Interviewer: An aspartate stands out at this site, set between a glycine and a proline in a loop that meets both antibody chains. The target is a DUF2591 domain-containing protein from Burkholderiales: MNVADLEGPLLDYWVARAAQLPKPRVDDGFCWIEEPACDGDPAGALEAAFAPSTDWTHGGPFIERALICIGYSDAHAWGAGPTGEAPQFRAYGATPLVAAMRFYVANRFGSEVPDEDQPAAD

The starting binder is an antibody Fv: VH: QVQLVQSGAEVKKPGASVKVSCKASGYHFIFYSIHWVRQAPGQGLEWMGYISDGSGDTNYHQNFKDRVTMTRDTSISTAYMELSRLRSDDTAVYYCAREVRLKRNLVGFNPWGQGTTVTVSS VL: DIVMSQSPSSLSASVGDRVTITCKSSQSLYDSKYKLNLLAWYQQKPGKSPKLLIYWASSRASGVPDRFSGSGSGTDFTLTISSLQPEDFATYYCQQQSDLYTFGQGTKLEIK

How should I read what follows?

Designer: The structures and outcomes are all computed predictions, and real binding may differ. Numbering runs sequentially along each chain. Binder residues are marked heavy or light, and the rest belong to the target. Each variant is built on and compared with the reference, the best design so far.

Interviewer: Heavy H28, in CDR-H1, rests against target E35 and hydrogen-bonds to it through backbone and side chain. What does H28N do?

Designer: Predicted binding is improved, and this variant becomes the reference. Asparagine keeps the same interactions with E35. Its compact amide may suit the carboxylate better, though the contacts alone don't explain the gain.

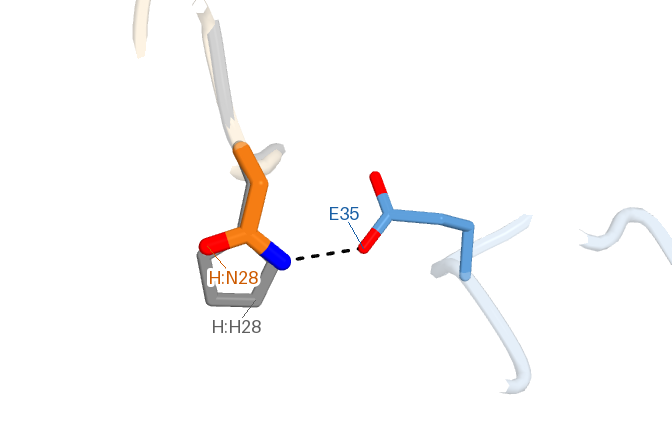
Heavy H28N beside target E35, with the old side chain gray, the new one orange and the target blue. In every panel, a dashed line is a polar contact in that particular model; the description keeps to bonds found in a majority of the models.

Interviewer: In CDR-H3, heavy V100 sits against target P42. How does V100D fare?

Designer: It sharply reduces predicted binding, and no reliable pose emerges. Aspartate probably spoils a close-fitting nonpolar contact while bringing negative charge near target D41.

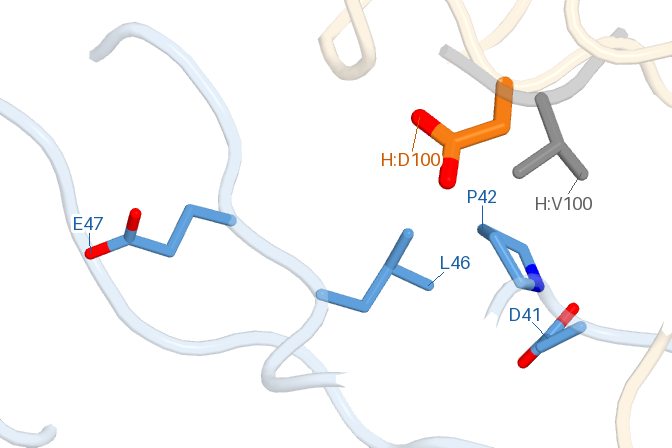
Heavy V100D laid onto the reference pose, with target D41, P42, L46 and E47.

Interviewer: What about heavy F31N with heavy R104M?

Designer: Heavy F31, in CDR-H1, nestles among target I33, E35, A48, F50 and H58, while heavy R104, in CDR-H3, lies against F30 and W32. With both replaced, predicted binding is greatly reduced, and the complex is uncertain. Taking a ring out of a largely hydrophobic patch is a plausible cause, but either mutation could contribute.

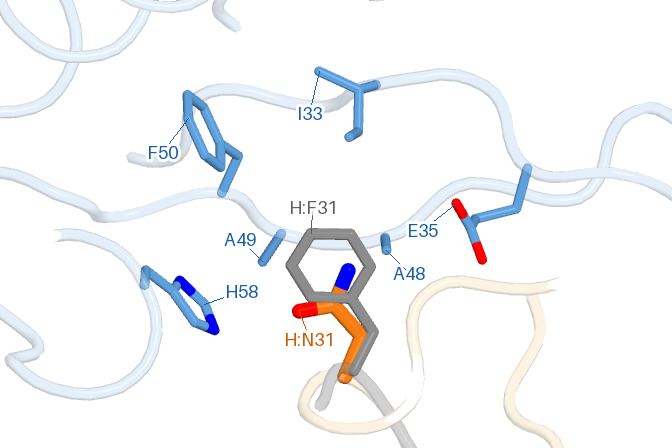
Heavy F31N overlaid on the reference pose, among target I33, E35, A48, A49, F50 and H58.

Interviewer: Heavy G26, in CDR-H1, only grazes target P36. What happens with G26V?

Designer: There is a large reduction in predicted binding, with no dependable placement. So faint a contact can't explain that. Glycine may allow a backbone turn that branched valine resists.

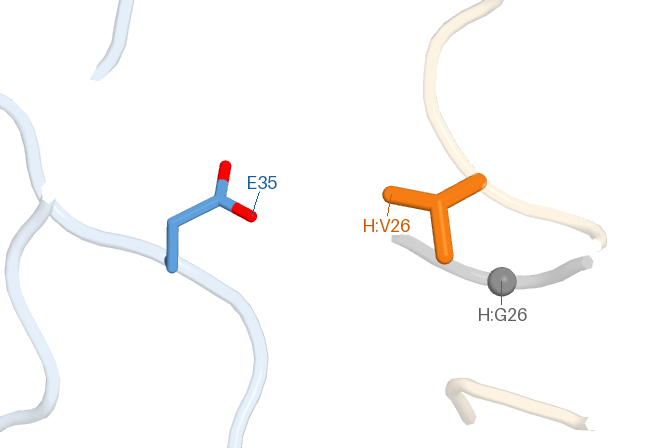
Heavy G26V placed on the reference pose, near target E35.

Interviewer: And heavy R101K together with light S62M?

Designer: Heavy R101, in CDR-H3, just brushes target L46. Light S62, in CDR-L2, hydrogen-bonds through its hydroxyl to the backbone of C38, G40 and D41, and through its own backbone to G40 and D41. The pair reduces predicted binding. Lysine still brushes L46, while methionine keeps the backbone pairing and leans on D41 but offers nothing polar in place of the hydroxyl. That may be a poor trade, though neither mutation is isolated.

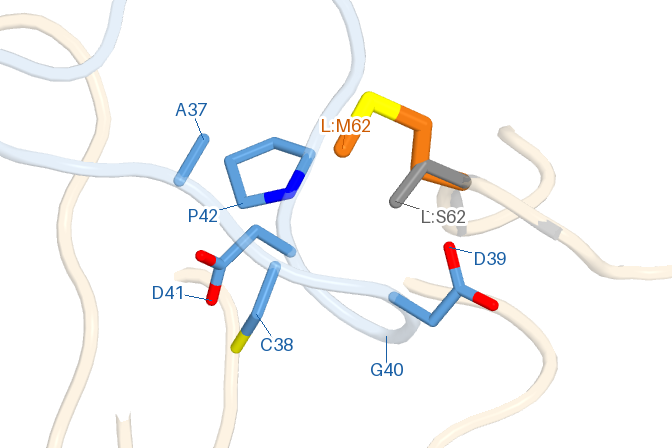
Light S62M with target A37, C38, D39, G40, D41 and P42.

Interviewer: Suppose that serine changes through light S62H, alongside heavy N110H.

Designer: Heavy N110, in CDR-H3, holds the same target loop, resting on G40 and hydrogen-bonding to D41 and the backbone of D39 and G40. Predicted binding is severely reduced in this variant, leaving no trustworthy pose. Either ring might crowd the loop.

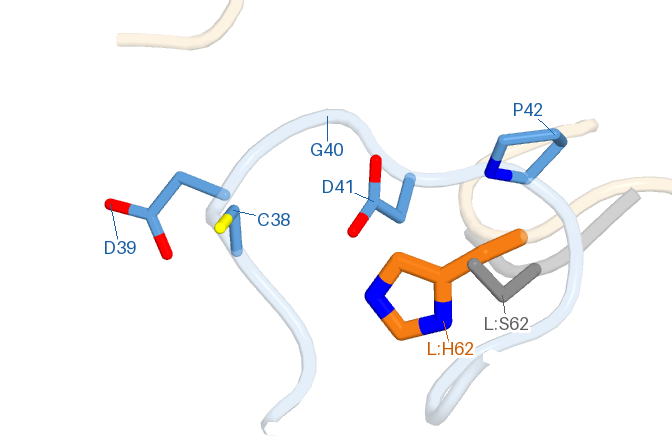
Light S62H beside target C38, D39, G40, D41 and P42.

Interviewer: What does heavy N110H do alone?

Designer: Replacing just that loop-bound asparagine also greatly reduces predicted binding, again without a credible pose. This mutation is therefore enough for a large loss, and the pair tells us little about light S62H. Histidine probably cannot reproduce the amide's hydrogen-bond geometry in that space.

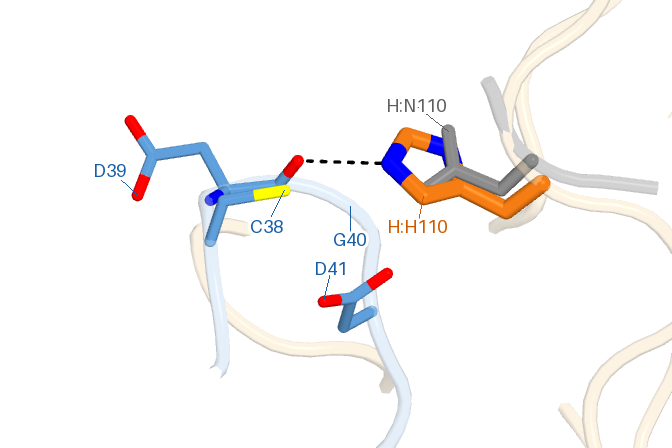
Heavy N110H with target C38, D39, G40 and D41.

Interviewer: Back at the valine against target P42, how about heavy V100Y?

Designer: Predicted binding is much reduced, and the antibody has no clear placement. Taken with the aspartate result, this suggests a snug nonpolar space that accepts neither a negative charge nor a large ring.

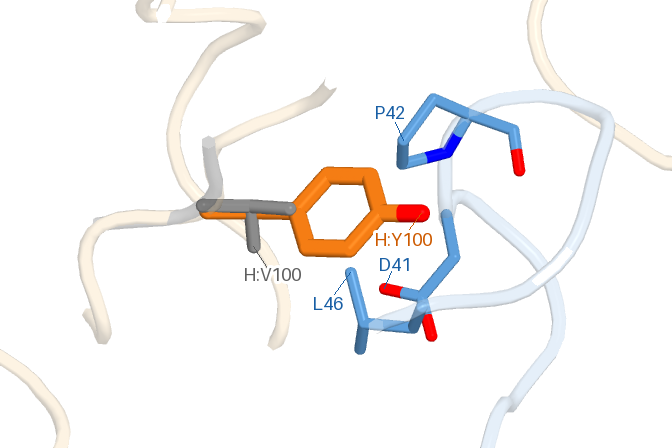
Heavy V100Y superimposed on the reference pose, with target D41, P42 and L46.

Interviewer: What comes of heavy G54Q with light S62I?

Designer: Heavy G54, in CDR-H2, makes a backbone hydrogen bond to target T57, and the serine bonds to C38, G40 and D41. Changing both leaves predicted binding reduced. Glutamine loses the T57 bond and only skims D55, although heavy R72 gains a bond to T57. Isoleucine keeps the backbone pairing and lies against D39, D41, P42 and A43. A hydrocarbon side chain may suit this acidic loop poorly, but the two effects can't be separated.

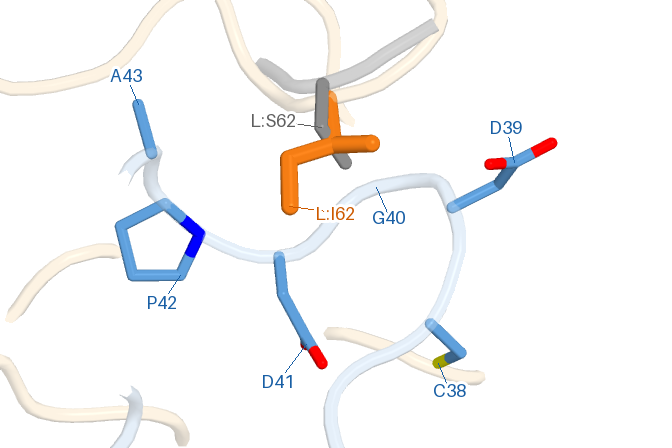
Light S62I with target C38, D39, G40, D41, P42 and A43.

Interviewer: Heavy R98, in CDR-H3, forms a salt bridge with target D41, the aspartate I began with. What follows from R98S?

Designer: A steep reduction in predicted binding follows, with no convincing complex. Serine is short and neutral, so it probably leaves D41 without its countercharge.

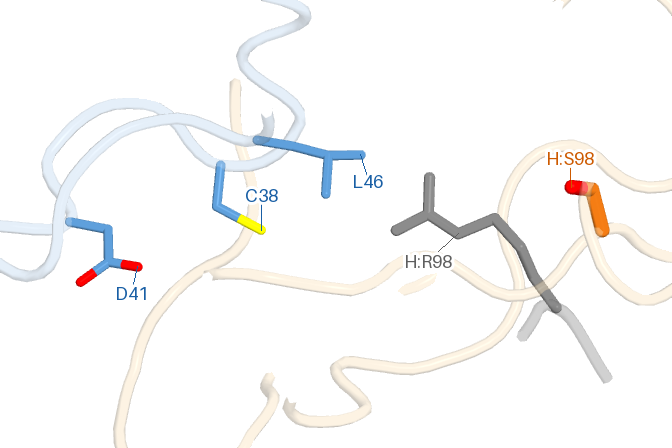
Heavy R98S near target C38, D41 and L46.

Interviewer: How does heavy N28D combine with heavy F31N?

Designer: The first residue hydrogen-bonds to target E35, and the second occupies the patch around I33 and F50. Together the mutations strongly reduce predicted binding, and the pose is unresolved. Aspartate could repel E35. Heavy F31N now appears in two large losses, which casts suspicion on it without isolating it.

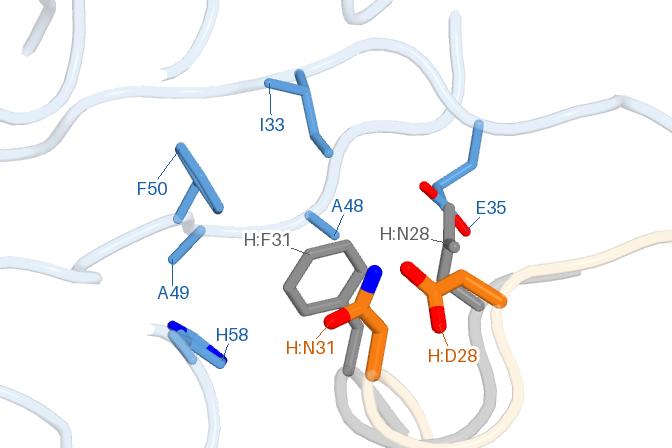
Heavy F31N and heavy N28D with target I33, E35, A48, A49, F50 and H58.

Interviewer: And heavy Y32V with light S62N?

Designer: In the reference, heavy Y32, in CDR-H1, hydrogen-bonds to target E35 and touches both E35 and L46, while the serine holds the loop backbone. Predicted binding is drastically reduced, with no settled placement. Valine cannot supply tyrosine's reach or hydroxyl, though the light-chain mutation may share the blame.

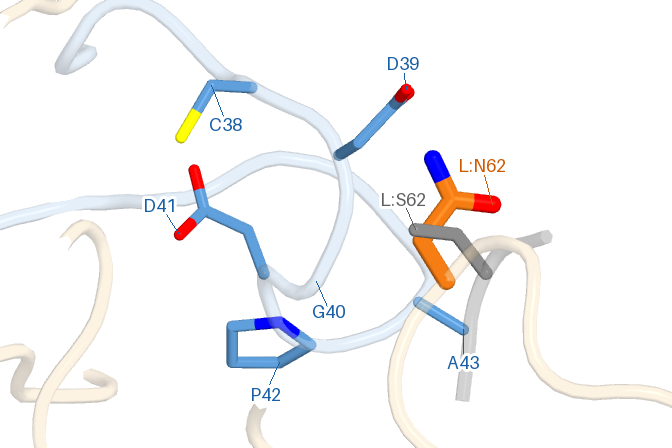
Light S62N beside target C38, D39, G40, D41, P42 and A43.

Interviewer: Heavy R98Y and light S62H change two partners of target D41, one salt-bridged and one hydrogen-bonded. What is the result?

Designer: The reduction in predicted binding is large, and no pose can be trusted. Tyrosine, like serine, lacks the positive charge, which fits a need for the salt bridge. The histidine's own effect remains unknown.

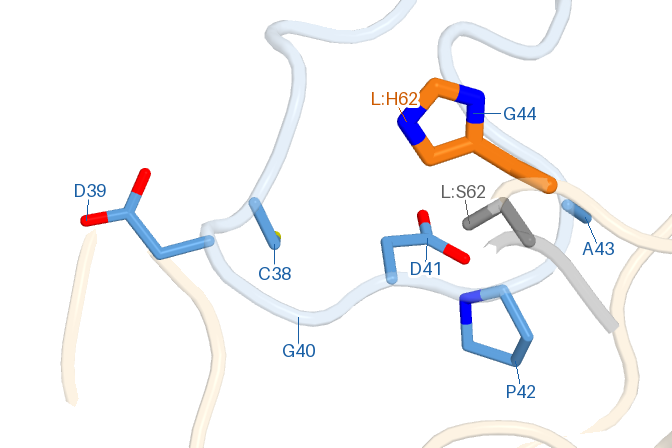
Light S62H with target C38, D39, G40, D41, P42, A43 and G44.

Interviewer: What about heavy G54K with light S62R, replacing the glycine bonded to target T57 and the serine bonded to C38, G40 and D41?

Designer: This pair improves predicted binding, so both mutations join heavy H28N in the reference. Lysine gives up the T57 bond and merely grazes D55. Arginine keeps the backbone pairing with G40 and D41, lies along C38 and D39, and hydrogen-bonds to the backbone of G44. Unlike methionine or isoleucine, it replaces the hydroxyl's bonds with a new polar contact. Both added positive charges may also suit this acidic surface, so neither mutation takes sole credit.

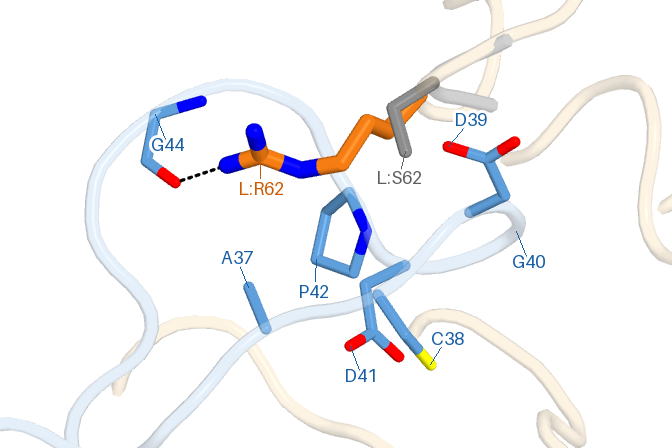
Light S62R with target A37, C38, D39, G40, D41, P42 and G44.

Interviewer: Heavy Y27, in CDR-H1, makes glancing contact with target E35 and P36. What does Y27W do?

Designer: Predicted binding is essentially unchanged, and the reference keeps tyrosine. Tryptophan touches the same residues just as lightly, so its larger ring apparently adds little.

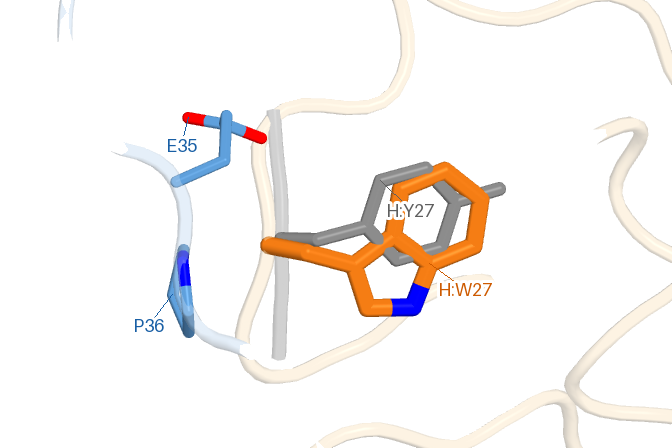
Heavy Y27W near target E35 and P36.

Interviewer: Which design comes out best overall?

Designer: The one carrying heavy H28N, heavy G54K and light S62R. Its predicted binding is greatly improved over the start, and its interface is modelled with confidence. Its sequence is: VH: QVQLVQSGAEVKKPGASVKVSCKASGYNFIFYSIHWVRQAPGQGLEWMGYISDKSGDTNYHQNFKDRVTMTRDTSISTAYMELSRLRSDDTAVYYCAREVRLKRNLVGFNPWGQGTTVTVSS VL: DIVMSQSPSSLSASVGDRVTITCKSSQSLYDSKYKLNLLAWYQQKPGKSPKLLIYWASSRARGVPDRFSGSGSGTDFTLTISSLQPEDFATYYCQQQSDLYTFGQGTKLEIK

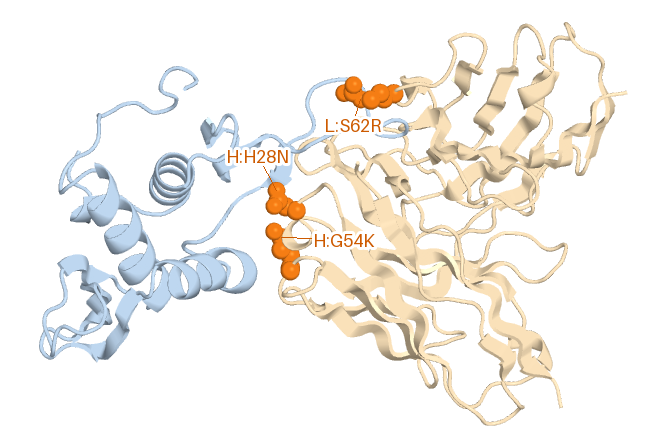
The whole final complex, with the target pale blue, the binder pale orange, and the side chains from heavy H28N, heavy G54K and light S62R as orange spheres.

Interviewer: So what does this target want from a binder?

Designer: The predictions favor a close polar grip on the acidic loop around target D41, with heavy R98 supplying positive charge and heavy N110 a small amide. Beside them, P42 suits a compact nonpolar side chain at heavy position 100. In CDR-H1, they favor glycine at heavy 26 and asparagine at heavy 28, facing E35. The aromatic heavy F31 and Y32 also look worth keeping, as does heavy R104, though that evidence comes from paired mutations. Light R62 and heavy K54 are favored as a pair, both long and positive.

The predictions argue against negative charge near target E35 or D41, large rings at heavy 98, 100 or 110, and, more tentatively, hydrophobic side chains at light 62.